Target, the FAD assembly factor SdhE from Oceanospirillales: MLELDVILIPFVEQAFDALSEDDKQRYEDLLAQEDTELFVWFMDRQIPEDADLARIVSMVLEHARTRKL

Starting binder, a nanobody (VHH): QVQLQESGGGLVQAGGSLRLSCAASGRAFLLRSMGWFRQAPGKEREFVAAVRLSDGSTYYADSVKGRFTISRDNAKNTVFLQMNSLKPEDTAVYYCAGSLLNSSIPYSQGSAYWGKGTQVTVSS

Here is the predicted structure of the unmutated complex.
């Protein structure tokens, strides 16, 4: 899914190293989810039920909103 | 950063075999799928095979089913392409690709990680 890569890859390259160890684990757990779930959270802007996933989704979306291409 | 490095290409006679390797380094533990594409001169890059790293599911282009096998080494973030019964039409540069997504990666060129490619030449 090209649209998800546009959000996920810049986060890895620009933000991942500065995350806490807990948030790094949350990002890894996020990537383990099915692509259809990721699509719903990032493209349809639905909030994950799981609090840890909701936290990391919010951080990734904020990064995408504020970064320059 | 994720870096991909292919190896194992070369010249082989028709009917022969080669095994390609792709080593992923850097933040390779974040990859959720890896695969192989190939590009012959004058043709578009085409999907060959992919593996979903979460569960080991494999996917193949129809042109290589039964002849090529993709596999992985979980400990080293490495995938392999075993190519048997090679034909001259398999001649191409083979590229390793990686994605942060679990789905197939065949058309995500602007967002996928790519290796520099390794030449495979099959002579008749």
């Amino acid at each position: 899914m090209l649209e998800l890569d546009v959000i996920l890859i810049p986060f890895v390259e620009q933000a991942f190293d500065a995350l806490s160890e807990d948030d790094k684990q949350r990002y890894e757990d996020l990537l383990a989810q099915e692509d259809t779930e990721l699509f719903v959270w990032f493209m349809d802007r639905q909030i994950p039920e799981d609090a840890d996933l909701a936290r990391i989704v919010s951080m990734v979306l904020e990064h995408a909103r504020t970064r320059k291409l | 950063q994720v870096q991909l490095q292919e190896s194992g290409g070369g010249l082989v006679q028709a009917g022969g075999s080669l095994r390609l390797s792709c080593a992923a380094s850097g933040r390779a533990f974040l990859l959720r799928s890896m695969g192989w594409f190939r590009q012959a001169p004058g043709k578009e890059r085409e999907f060959v095979a992919a593996v979903r790293l979460s569960d080991g599911s494999t996917y193949y282009a129809d042109s290589v089913k039964g002849r090529f096998t993709i596999s992985r080494d979980n400990a080293k973030n490495t995938v392999f392409l075993q190519m048997n019964s090679l034909k001259p039409e398999d001649t191409a540069v083979y590229y390793c690709a990686g994605s942060l997504l679990n789905s197939s990666i065949p058309y995500s060129q602007g967002s996928a990680y790519w290796g520099k490619g390794t030449q495979v030449t099959v002579s008749s």

The site was largely helical, with a hydrophobic patch formed by target Leu8, Ile9, Val12, Phe16, Tyr27 and Leu31, along with acidic residues including Asp5, Asp17 and Asp35. In the nanobody's first binding loop, CDR1, Arg27, Phe29, Leu30 and Arg32 covered the region around target Phe16 and Leu31. The third loop, CDR3, laid Leu100 and Leu101 against hydrophobic side chains and made hydrogen bonds around target Asp35.

All structures and binding outcomes described here were predicted by computation, not measured. Residues are numbered sequentially along each chain, not by an antibody convention. Each trial was compared with its parent sequence, the best design up to that point.

## Trial 1: R32Y and Y113F

The replacements R32Y in CDR1 and Y113F in CDR3 together ranked worse than the parent sequence. Binder Arg32 had touched target Leu31 and Ala32 and hydrogen-bonded to the Leu31 backbone, while binder Tyr113 lay against target Ile9. The variant could not be placed reliably on the target. A rigid ring may have been unable to reproduce arginine's hydrogen bond, but neither replacement was tested alone.

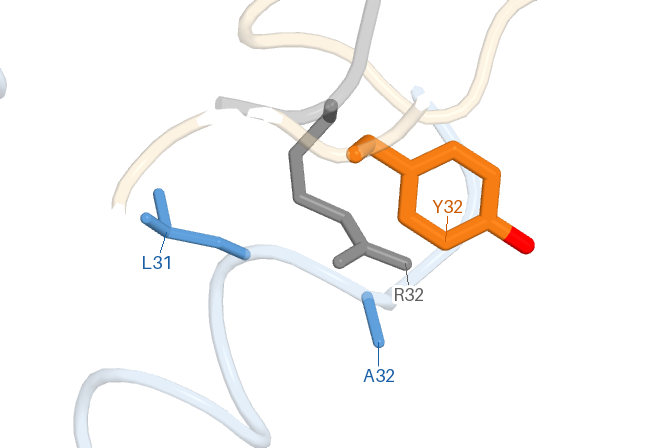
R32Y beside target Leu31 and Ala32, with the old side chain gray, the new one orange and target residues blue. These views use one predicted model apiece and draw its polar contacts as dashes; some don't hold up in repeat predictions, and the text doesn't count them.

## Trial 2: S108T

With S108T in CDR3, the design ranked about the same, and the parent sequence was retained. Binder Ser108 had no consistent contact with the target, which may explain why an extra methyl group mattered little. The variant's binding geometry was uncertain.

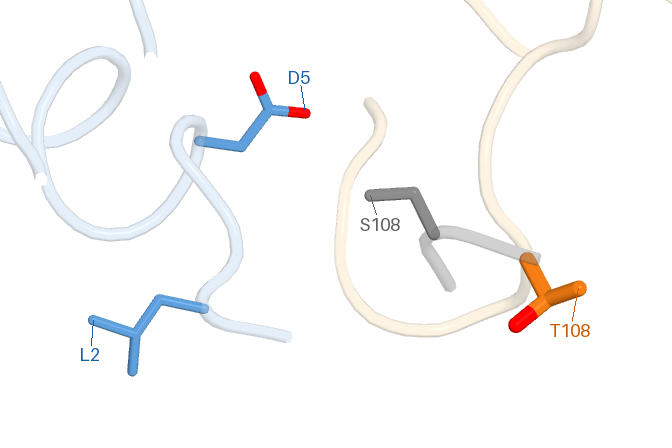
S108T, shown with target Leu2 and Asp5.

## Trial 3: R32K and S111L

Combining R32K with S111L in CDR3 gave a design that ranked worse. Lysine preserved the positive charge near target Leu31 and Ala32 but lacked arginine's branched array of hydrogen-bond donors. Leucine put a larger, nonpolar group where binder Ser111 had met target Asp5. Either change could have been costly, and no dependable model of the complex distinguished them.

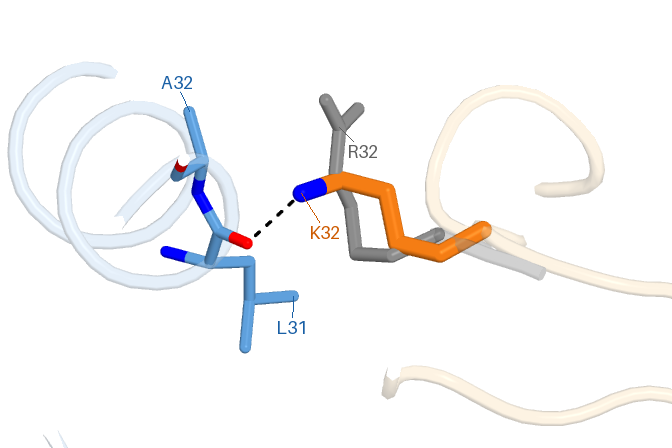
R32K next to target Leu31 and Ala32.

## Trial 4: S108K and Y113H

The CDR3 pair S108K and Y113H ranked worse. Histidine offered a smaller, more polar ring where tyrosine had touched target Ile9, and lysine added charge at a position with no regular target partner. Poorer cover for Ile9 was a plausible cause, although the new contacts were unresolved and the two effects could not be separated.

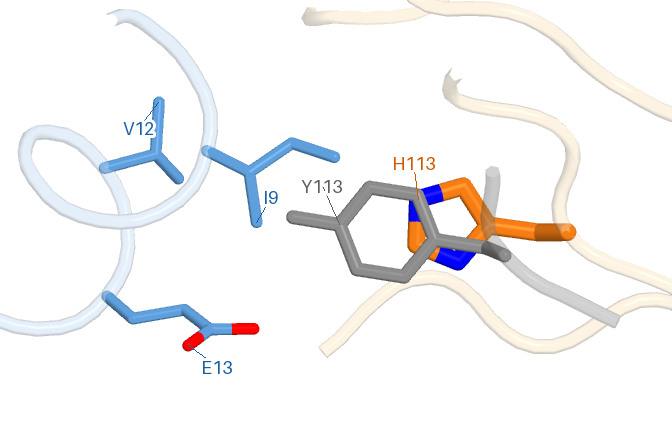
Y113H with target Ile9, Val12 and Glu13.

## Trial 5: R27K

R27K in CDR1 ranked better, and this variant became the parent sequence. Binder Arg27 had rested against target Phe16 and formed a salt bridge with Asp17. Lysine kept both interactions and also reached target Val12. Its slender hydrocarbon chain probably fitted the hydrophobic surface more closely, while its charged tip still met the carboxylate.

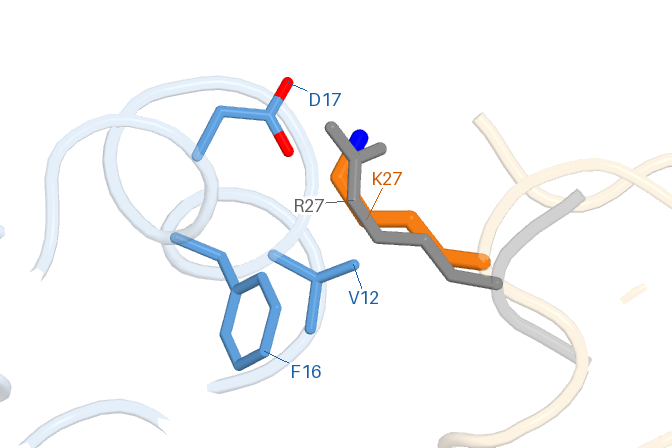
R27K among target Val12, Phe16 and Asp17.

## Trial 6: S103T

The CDR3 replacement S103T left the ranking essentially unchanged and was not carried forward. Serine and threonine each hydrogen-bonded to target Asp35, suggesting that their shared hydroxyl group was the useful feature. A hydrogen bond also appeared between binder Tyr113 and target Glu13, without evident benefit.

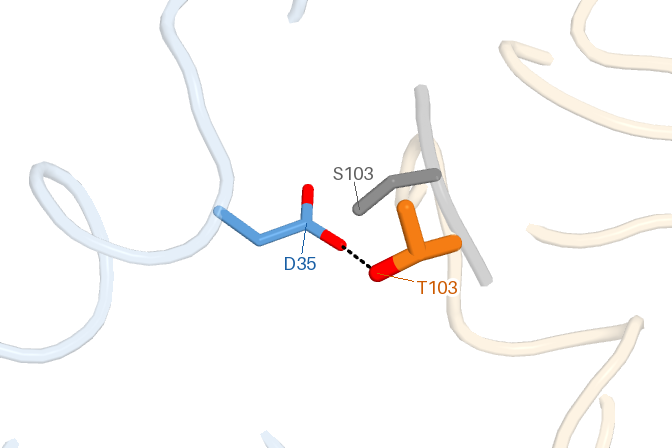
S103T beside target Asp35.

## Trial 7: L30W and S111Y

A design carrying L30W in CDR1 and S111Y in CDR3 ranked far worse. In the parent sequence, Leu30 sat among target Val12, Phe16, Tyr27, Glu28 and Leu31, and Ser111 lay against target Asp5, making a backbone hydrogen bond to it. Both replacements put large rings into closely fitted places. Crowding was therefore a reasonable inference, though no reliable arrangement of the complex emerged to confirm it.

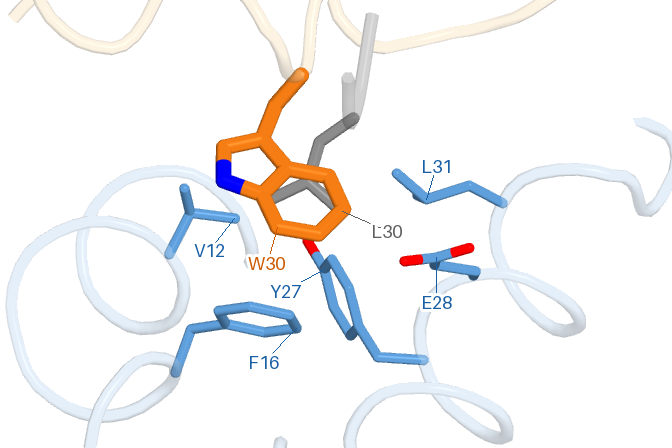
L30W amid target Val12, Phe16, Tyr27, Glu28 and Leu31.

## Trial 8: L100G and S111G

Together, L100G and S111G ranked far worse than the parent sequence. Binder Leu100 had nestled against target Leu8, Ile9, Val12 and Leu31. Glycine removed that hydrophobic side chain, as well as the serine side chain beside target Asp5, and the binder's placement became uncertain. Lost packing and a more flexible CDR3 could both have contributed.

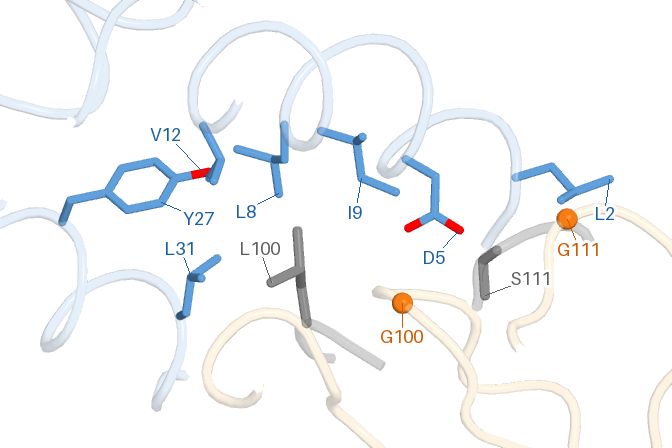
L100G and S111G with target Leu2, Asp5, Leu8, Ile9, Val12, Tyr27 and Leu31.

## Trial 9: L30V

The single replacement L30V ranked worse. Valine is hydrophobic like leucine, but it is shorter and branches closer to the backbone. It may have failed to span the space between target Val12, Phe16 and Leu31, although its contacts could not be established.

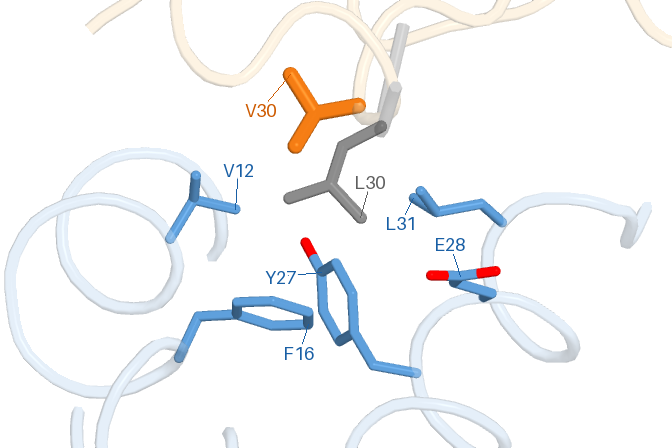
L30V within the site formed by target Val12, Phe16, Tyr27, Glu28 and Leu31.

## Trial 10: L30F

With L30F, the design ranked worse. Phenylalanine offered an aromatic partner for target Phe16 and Tyr27, yet the prediction did not settle on a bound arrangement. A broad, flat ring was probably a poorer match for this space than leucine's branched tip.

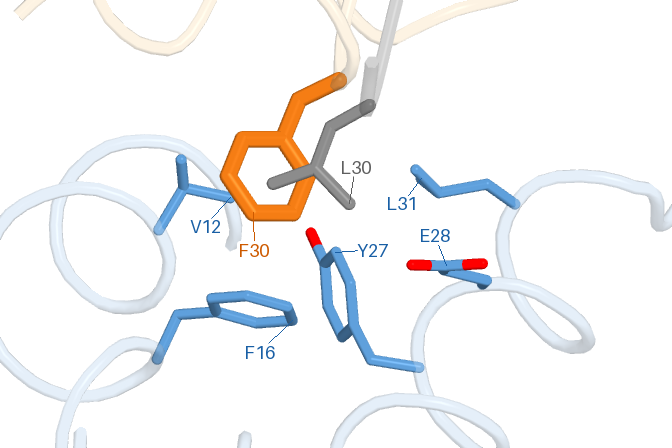
L30F near target Phe16 and Tyr27, with Val12, Glu28 and Leu31.

## Trial 11: L30W

On its own, L30W ranked worse than the parent sequence. Its contacts were uncertain, but the bulky indole may have overfilled the space between target Phe16 and Leu31. The decline was smaller than in trial 7, which used the same parent sequence, suggesting that S111Y had added a cost in that pair.

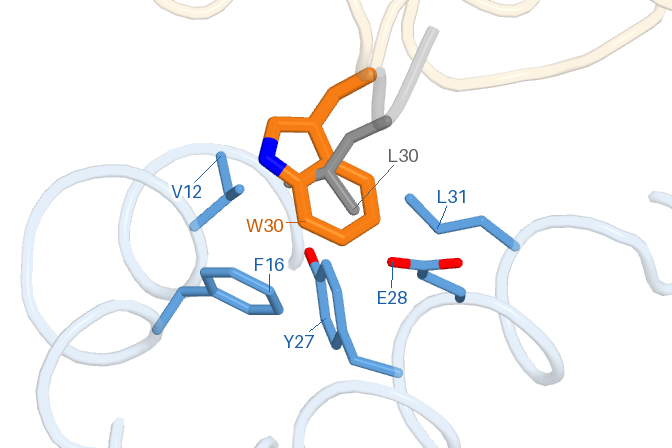
L30W with target Val12, Phe16, Tyr27, Glu28 and Leu31.

## Trial 12: Y113S

Y113S produced a design that ranked worse. Serine retained a hydroxyl but removed the ring that had lain beside target Ile9, and the complex could not be modelled with confidence. Tyrosine may have helped to cover Ile9 or to support the base of CDR3. The earlier phenylalanine and histidine variants also fitted a preference for tyrosine, though each carried a second replacement.

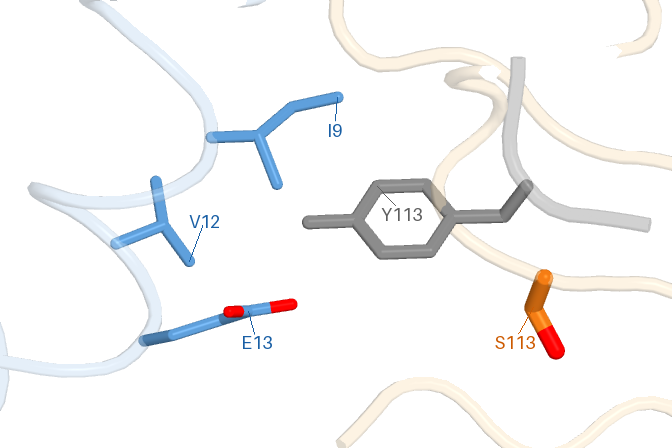
Y113S beside target Ile9, Val12 and Glu13.

## Trial 13: R32Q and I105T

The combination of R32Q in CDR1 and I105T in CDR3 ranked far better, and both joined R27K in the parent sequence. Just before this change, binder Arg32 had touched target Leu31 and Ala32, whereas Gln32 touched only Leu31. Neither isoleucine nor threonine at binder position 105 made a lasting target contact. Elsewhere, the backbone hydrogen bond from binder Asn102 to target Asp35 became one between the two backbones, and binder Tyr113 lost its contact with target Ile9.

These shifts did not readily explain so large a gain. The loops may have settled into a more favorable shape, but neither replacement could be credited individually.

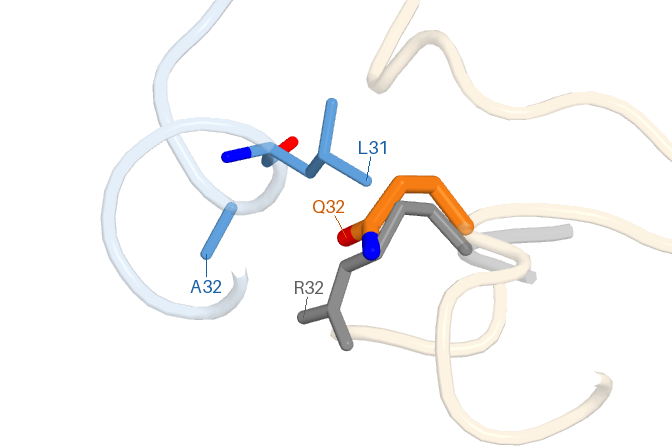
R32Q alongside target Leu31 and Ala32.

## Trial 14: F29K and L101R

Introducing F29K in CDR1 and L101R in CDR3 gave a variant that ranked worse. Binder Phe29 had lain against target Phe16 and Glu28. Lysine stayed against Glu28 and formed a salt bridge with it, but lost Phe16. Binder Leu101 had touched target Met1 and Leu4. Arginine kept Leu4, lost Met1 and formed salt bridges with Asp5 and Asp35. Binder Lys27 also exchanged its packing against target Val12 for a hydrogen bond to that residue's backbone.

Charged groups must shed water to pair, so a salt bridge often yields little net benefit. Here the new pairs apparently failed to compensate for the hydrophobic contacts given up.

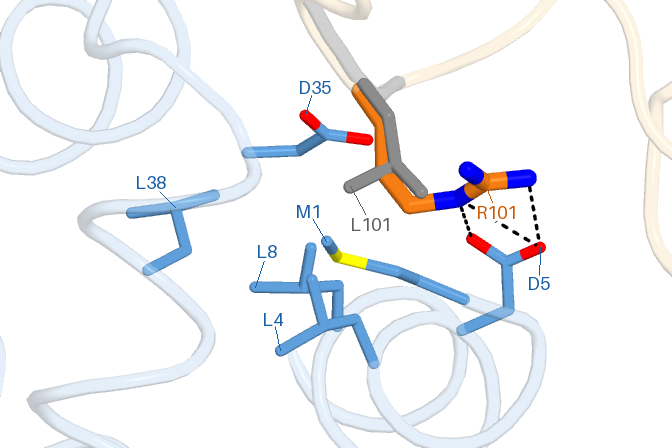
L101R with target Met1, Leu4, Asp5, Leu8, Asp35 and Leu38.

## Trial 15: L30G

L30G ranked far worse than the parent sequence. Glycine left no side chain to fill the space among target Val12, Phe16, Tyr27, Glu28 and Leu31, and no trustworthy placement was found. Since smaller and larger residues had all ranked worse, this position appeared to need leucine's particular size and shape.

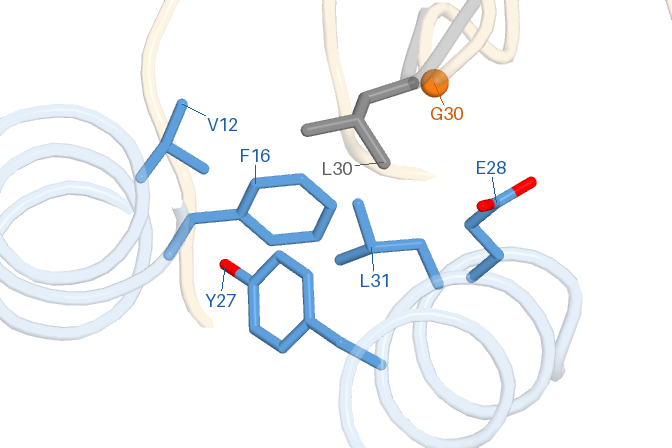
L30G laid onto the earlier design's pose, with target Val12, Phe16, Tyr27, Glu28 and Leu31.

## Trial 16: Q109F

The CDR3 replacement Q109F ranked better and was kept. Neither glutamine nor phenylalanine made a consistent target contact, so the effect was probably indirect. Nearby, binder Ser111 gained backbone and side-chain hydrogen bonds to target Asp5 and came against Ile9. Binder Leu101 lost contact with target Met1, as did binder Ala112 with target Ile9. The ring may have altered how CDR3 sat against the helix.

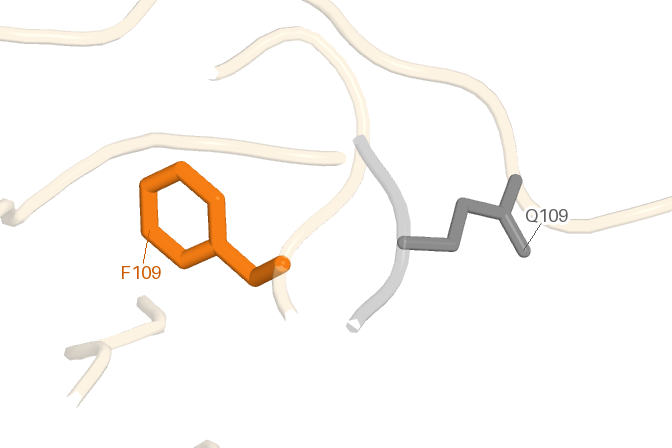
Q109F with the old binder laid onto the new pose and no target residue close enough to be drawn.

## The final design

The best design overall carried R27K, R32Q, I105T and Q109F. It ranked far better than the starting nanobody, and its interface was predicted with confidence.

Final sequence: QVQLQESGGGLVQAGGSLRLSCAASGKAFLLQSMGWFRQAPGKEREFVAAVRLSDGSTYYADSVKGRFTISRDNAKNTVFLQMNSLKPEDTAVYYCAGSLLNSSTPYSFGSAYWGKGTQVTVSS

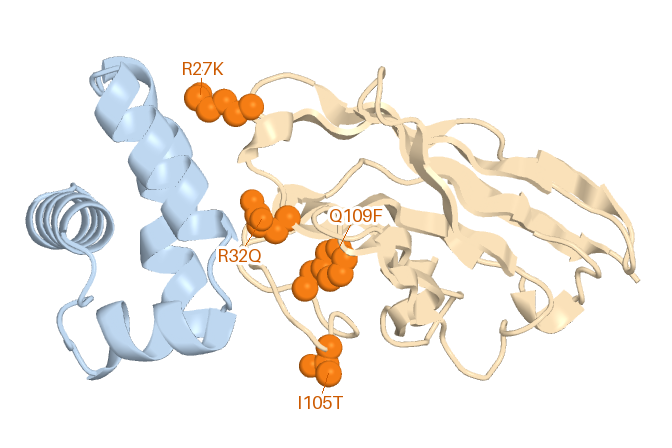
The whole final complex, with the target pale blue, the binder pale orange and side chains that differ from the start as orange spheres.

## What the predictions favored

The predictions favored closely fitted hydrophobic side chains at the center of the interface. Binder Leu30 filled the space around target Phe16 and Leu31, while binder Leu100 covered target Leu8, Ile9 and Leu31. Binder Phe29, Leu101 and Tyr113 extended this surface to target Phe16, Leu4 and Ile9, respectively, the last contact being present again in the final model.

Around that center, the favored design placed Lys27 against target Asp17 and a small, polar Ser111 against target Asp5. Target Asp35 was held by the backbone of binder Asn102 and by binder position 103, where serine or threonine served. Binder Arg52 in CDR2, which was never varied, formed a salt bridge with target Glu34. The predictions also favored Gln32 together with Thr105, and Phe109 showed that a binder residue without target contacts could matter.

They argued against shrinking or enlarging binder Leu30, removing the ring of Tyr113, and trading Phe29 and Leu101 together for positive charges. Designs with glycine at both 100 and 111, or with a bulky residue at 111, were also disfavored, although these were tested only as paired replacements. Despite the site's many acidic residues, predicted binding appeared to depend more on hydrophobic fit and well-placed polar groups than on added positive charge.